Student: The target is a DRTGG domain-containing protein: MKLKQLLQLIDGTALTPYDENQEFNYVFASDLMSDVLALVQKDSDQTVLVTGLCNAQSLRTADMLDIGTVLYVRDKHVSDEDLQLAESMGLTLLATRCTMYETCGLLYGHGLKPVEKA

The starting nanobody, numbered sequentially along its chain, is: EVQLVESGGGVVQPGGSLRLSCAASGSIGSIVKMAWYRQAPGKQRELVALIYISGNTVSADSVKGRFTISRVNAKDTVYLQMNSLRPEDTALYYCYMLIYSGGSYGNYWGQGTLVTVSS

Tutor: All structures and binding effects discussed here are computed, not measured.

Student: What do the binder mutations Ile53Val and Ser104Gly do?

Tutor: They are predicted to be tolerated, with no gain, so the starting design remains our reference. In CDR2, the smaller Val53 still rests against target Asp80. In CDR3, Gly104 gives up serine's hydrogen bond to target Asp75, which suggests that bond is dispensable.

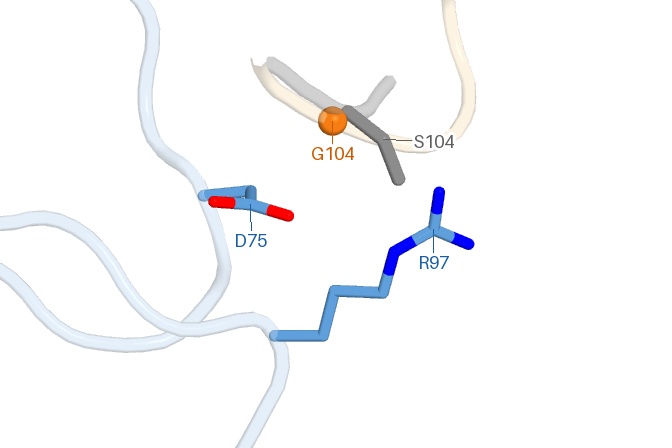
Ser104Gly beside target Asp75 and Arg97, with the old side chain gray, the new residue orange and target residues blue. Dashes in these pictures mark polar contacts in a single prediction; the text follows the consensus of the predictions, so the two can differ.

Student: What about Leu50Ile with Gly103Ile?

Tutor: This variant is predicted to bind worse. Before and after, binder positions 50 and 103 only graze target Glu87 and Asp75, respectively, so contacts don't explain it. Perhaps CDR3 benefits from glycine's flexibility.

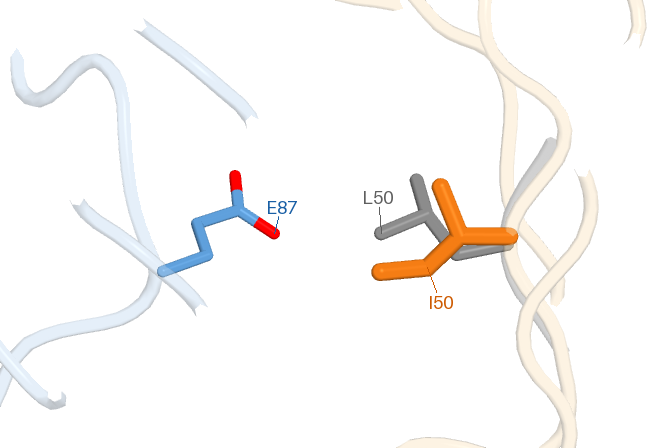
Leu50Ile near target Glu87.

Student: And Ser54Met, Tyr100His and Tyr105Gln?

Tutor: They are predicted to be very damaging, leaving no reliable pose. In the reference, Ser54 hydrogen-bonds to Asp80 and Gln84 on a target helix. Tyr100 lies against target His77, Tyr105 covers target Thr13, Leu15 and Ala95, and both bond to the target's loop backbone. Any of these anchors could be missed.

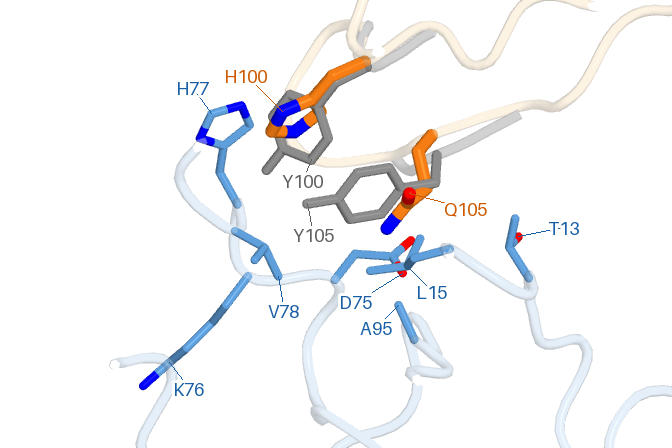
Tyr105Gln and Tyr100His overlaid on the reference pose, with target Leu15, Asp75 and His77.

Student: How do Ser54Thr, Tyr100Thr and Gly103Leu fare?

Tutor: The variant is predicted to bind far worse, and its placement is uncertain. Thr54 keeps a hydroxyl, but Thr100 is probably too short to reach target His77 and the Asp75 backbone as tyrosine does.

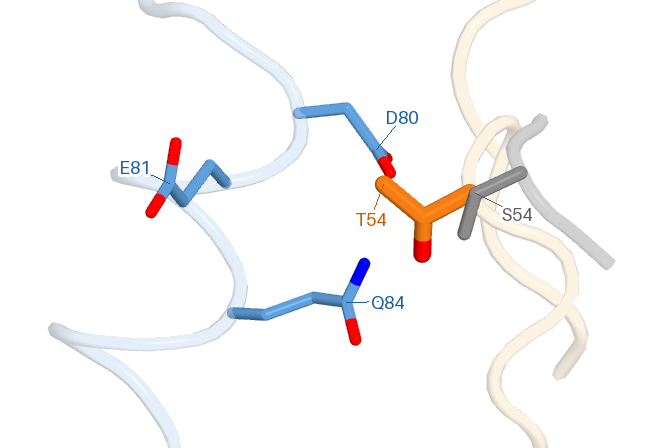
Ser54Thr overlaid on the reference pose, with target Asp80 and Gln84.

Student: What of Lys33Met, Tyr52Asn and Tyr105Thr?

Tutor: These are predicted to be highly damaging, with no dependable docking. Methionine cannot form Lys33's salt bridge to target Glu87. The small polar replacements also remove the rings that Tyr52 lays on the target helix and Tyr105 on target Leu15.

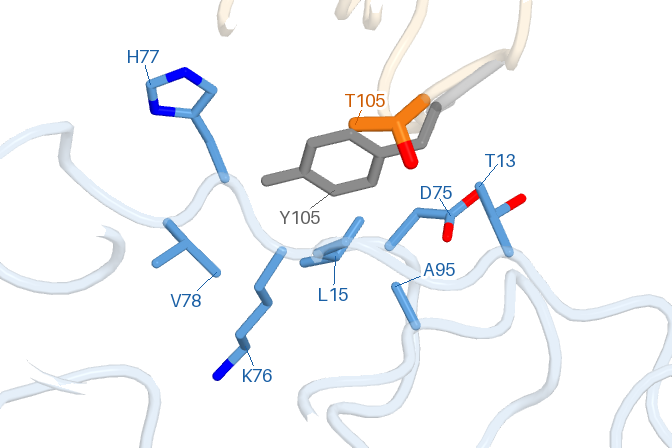
Tyr105Thr overlaid on the reference pose, with target Thr13, Leu15 and Ala95.

Student: And Asn56Thr with Ser104Arg?

Tutor: This variant is predicted to bind better and becomes the reference. Thr56 still packs against target Gln84, without asparagine's hydrogen bond. Where serine bonds only to target Asp75, the long, positive Arg104 forms salt bridges with target Asp11 and Asp75. That may outweigh repulsion from nearby target Arg97, though either mutation could supply the gain.

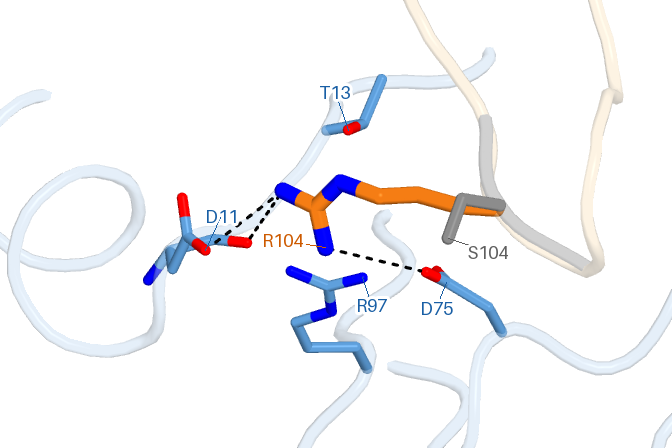
Ser104Arg among target Asp11, Asp75 and Arg97.

Student: What happens with Lys33Ile and Tyr96Val?

Tutor: They are predicted to be advantageous, and both carry forward. Ile33, in CDR1, loses lysine's links to target Glu87 and the Leu15 backbone, while binder position 96 has no stable contact either way. The binder shifts: its Ser30 now bonds to target His77, and its Val32 and Tyr52 meet target Leu15. The new seating may repay the lost salt bridge.

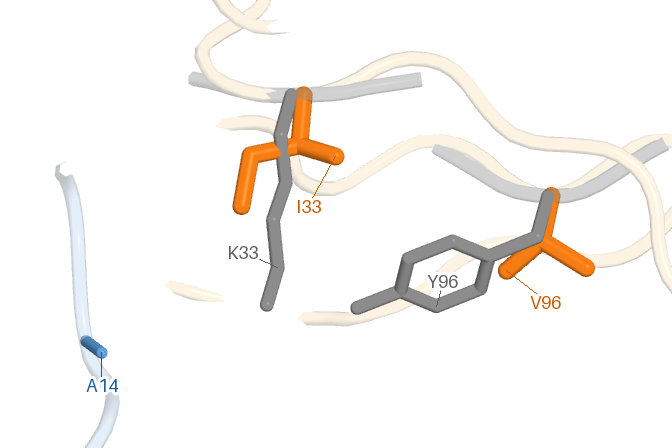
Lys33Ile and Tyr96Val with target Ala14, the old binder overlaid on the new pose.

Student: How about Tyr52Glu and Ile53Val?

Tutor: The pair is predicted to bind far worse, without a trustworthy pose. Val53 appears in a tolerated variant, albeit in the earlier pose, so suspicion falls on Glu52. It puts a charge where the ring covers target Leu15, Thr16 and Pro17.

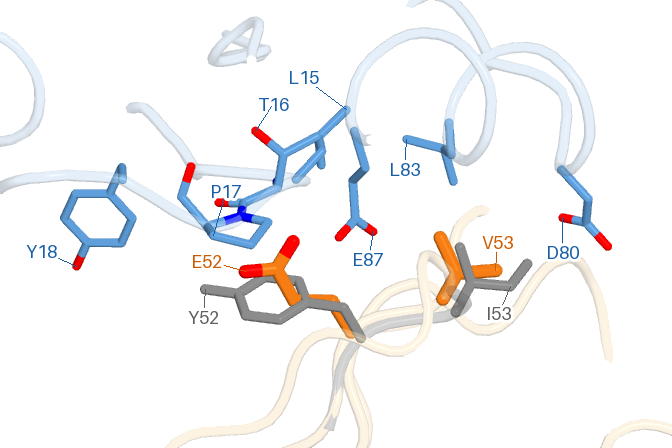
Tyr52Glu and Ile53Val overlaid on the reference pose, with target Leu15, Pro17 and Asp80.

Student: And Ile53Arg, Val58Asn and Asn107Met?

Tutor: This combination is predicted to bind worse. Arg53 gains a salt bridge to target Asp80, but both it and binder Val32 lose touch with target Leu83. Binder positions 58 and 107 make no lasting contact. The charge pair may not compensate for lost hydrophobic packing.

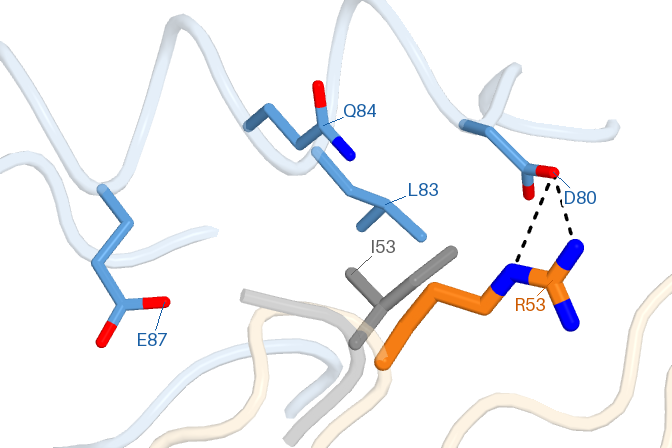
Ile53Arg beside target Asp80 and Leu83.

Student: What do Ser30Ala and Tyr52His do?

Tutor: They are predicted to be severely damaging, and no clear pose emerges. Ala30 lacks the hydroxyl for bonding to target His77, and His52 offers a smaller, more polar ring to target Leu15 and Pro17. Either could be responsible.

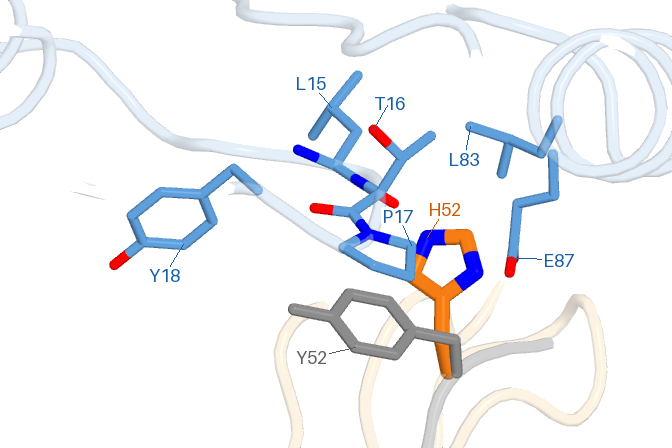
Tyr52His overlaid on the reference pose, with target Leu15, Thr16 and Pro17.

Student: What about Ser54Asn with Tyr105Phe?

Tutor: This variant is predicted to bind much worse and cannot be placed reliably. Phe105 keeps the ring but lacks the hydroxyl that probably bonds to the backbone of target Lys76 and Val78. Asn54 may also disturb serine's bond to target Glu87.

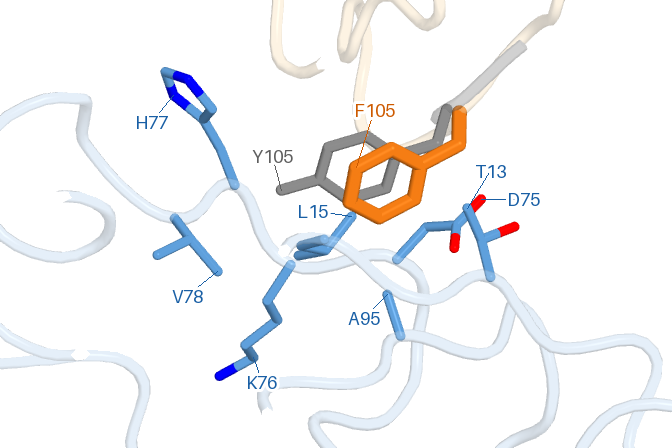
Tyr105Phe overlaid on the reference pose, with target Leu15, Lys76 and Val78.

Student: And Val32Asp, Val58Asn and Asn107Met?

Tutor: Together they are predicted to be very damaging. Asp32 trades packing on target Leu15 and Leu83 for a hydrogen bond to target His77. Asn58 bonds to target Glu87, and Met107 merely brushes target Thr13 and Ala14. The pose shifts, parting binder Ser30 from His77, and the new bonds apparently fail to cover the losses.

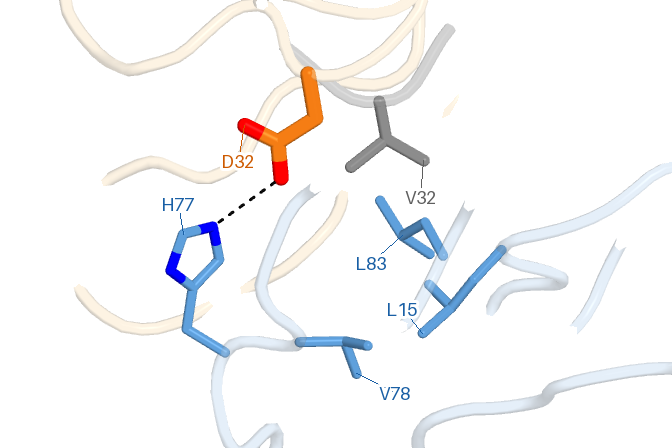
Val32Asp among target Leu15, His77 and Leu83.

Student: How do Tyr52Ile and Tyr105Trp fare?

Tutor: The variant is predicted to bind far worse, with no settled pose. Ile52 removes the flat ring lying on target Pro17, while the bulkier Trp105 lacks tyrosine's hydroxyl. Hydrophobic bulk alone seems insufficient.

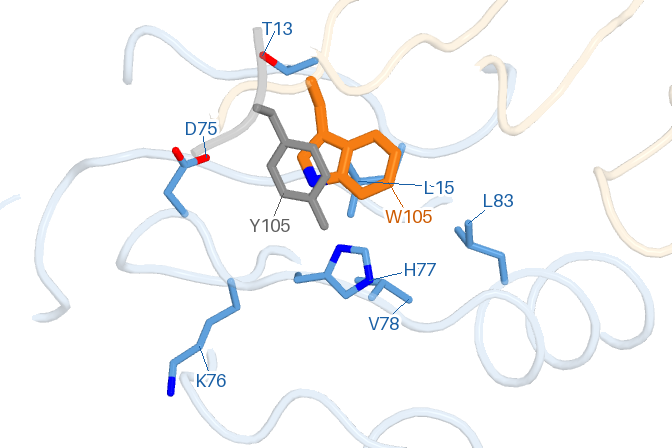
Tyr105Trp with target Leu15, Lys76 and Val78.

Student: What of Leu98Ile and Tyr100Leu?

Tutor: These are predicted to be strongly damaging, leaving the docking uncertain. Leucine's side chain cannot reproduce Tyr100's bond to the backbone of target Asp75, and Ile98 reshapes a residue that rests on target Thr13.

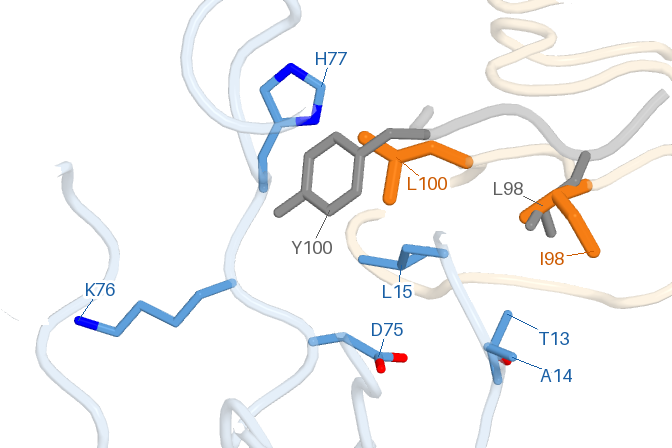
Tyr100Leu and Leu98Ile with target Thr13, Asp75 and His77.

Student: And Val32Asp, Ile53Arg and Val58Asn?

Tutor: This set is predicted to bind much worse. The binder moves, and none of the new residues holds a stable contact. Val32 and Ile53 both lean on target Leu83 in the reference, so charging both plausibly breaks up that hydrophobic patch.

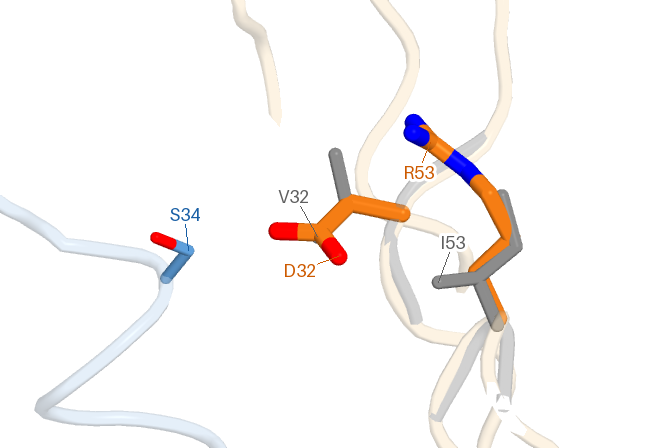
Ile53Arg and Val32Asp with target Ser34, the old binder overlaid on the new pose.

Student: What happens with Thr56Gly and Arg104Ser?

Tutor: They are predicted to be damaging. Gly56 loses threonine's packing on target Pro17 and its bond to target Glu87. Arg104 has no salt bridges in this reference, and Ser104 touches target Asp75 while removing a like charge near target Arg97, so glycine seems the likelier cause.

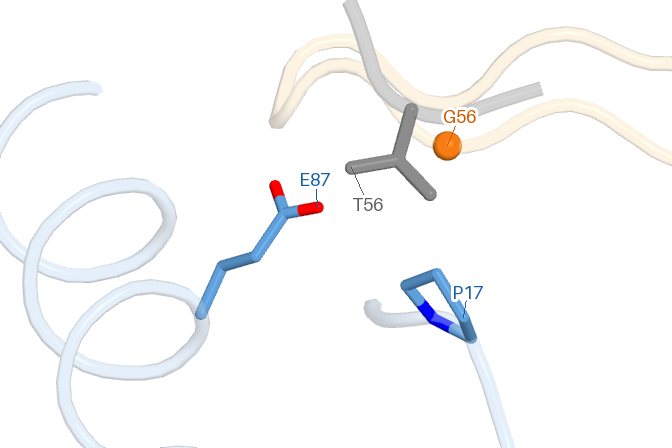
Thr56Gly beside target Pro17 and Glu87.

Student: How about Val32Asp, Val96Tyr and Asn107Met?

Tutor: This variant is predicted to bind better and becomes the reference. Asp32 bonds to target His77 while staying against target Leu83. Met107 packs on target Thr13 and Ala14, where asparagine has no stable contact, and the restored Tyr96 grazes Ala14. The pose shifts, returning binder Tyr52 to the target helix. Since Asp32 and Met107 fare badly alongside Asn58 and Val96, their value appears to depend on having Val58, Tyr96 or both.

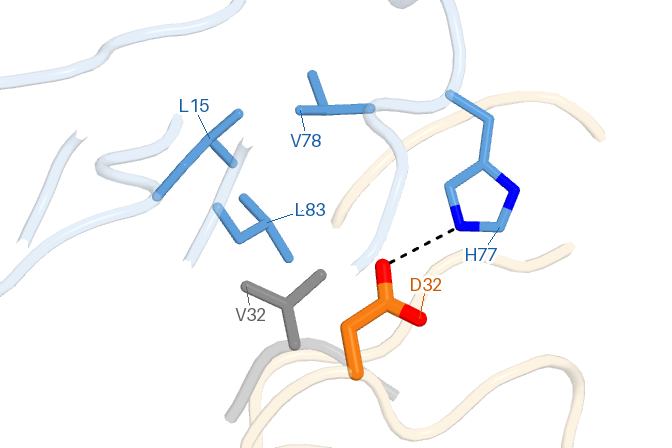
Val32Asp with target His77, Val78 and Leu83.

Student: And Asp32Thr with Met107Asn?

Tutor: The pair is predicted to bind far worse. Thr32 loses the bond to target His77 and only skims target Leu83. Asn107 swaps methionine's packing for a bond to the backbone of target Ala14. Binder Arg104 regains its salt bridges, which apparently cannot make up the difference.

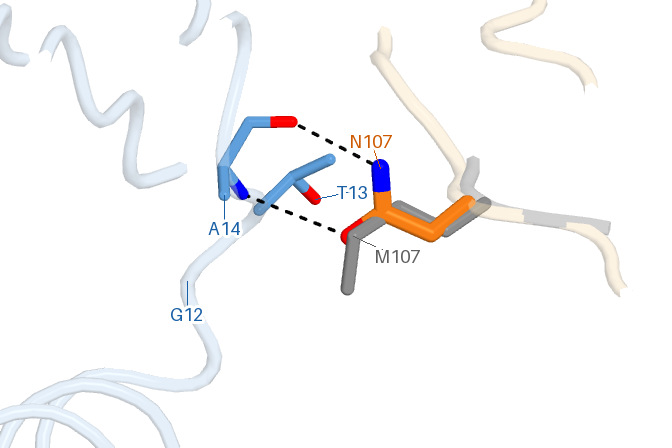
Met107Asn beside target Gly12, Thr13 and Ala14.

Student: What do Leu50Asp and Tyr100Leu do?

Tutor: They are predicted to be very damaging, with no credible pose. Asp50 brings charge to a nonpolar contact with target Pro17. Leu100 lacks the ring and hydroxyl that seem to suit target His77 and the Asp75 backbone.

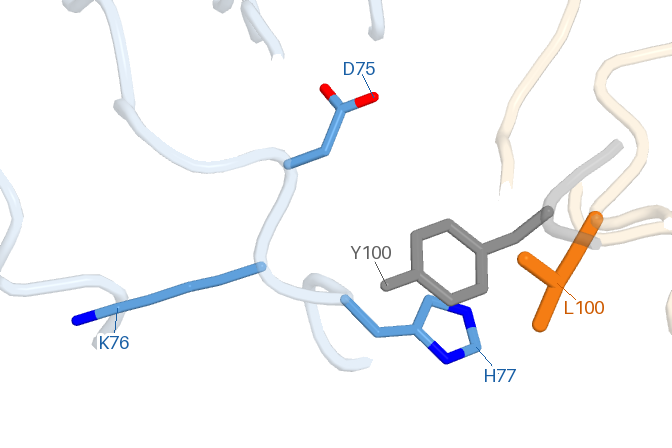
Tyr100Leu overlaid on the reference pose, with target Asp75, Lys76 and His77.

Student: Which design is best overall?

Tutor: The one carrying Val32Asp, Lys33Ile, Asn56Thr, Ser104Arg and Asn107Met, which is predicted to bind far better than the start: EVQLVESGGGVVQPGGSLRLSCAASGSIGSIDIMAWYRQAPGKQRELVALIYISGTTVSADSVKGRFTISRVNAKDTVYLQMNSLRPEDTALYYCYMLIYSGGRYGMYWGQGTLVTVSS

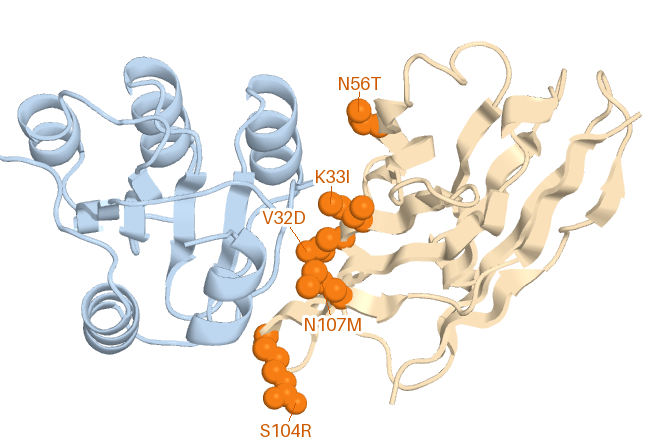
The final complex, target pale blue and binder pale orange, with side chains that differ from the start as orange spheres.

Student: So what does this target want from a binder?

Tutor: The predictions favor tyrosines at binder positions 52, 100 and 105. Tyr52 packs on target Leu83 and Gln84, while the other two lie against target His77 and bond to the neighboring backbone. Small hydroxyl residues at binder 54 and 56 suit the helix around target Gln84, and nonpolar ones at binder 50, 53, 58 and 98 meet target Pro17, Asp80, Glu87 and Leu15, respectively. With Tyr96 and Val58 present, the binder is expected to benefit from Asp32 facing target His77 together with Met107 covering target Thr13 and Ala14.

Because the mutations come in groups, individual roles remain inferences. Still, the predictions favor leaving the three interface tyrosines intact, avoiding asparagine at binder 58, and not giving up packing merely to add a salt bridge or hydrogen bond.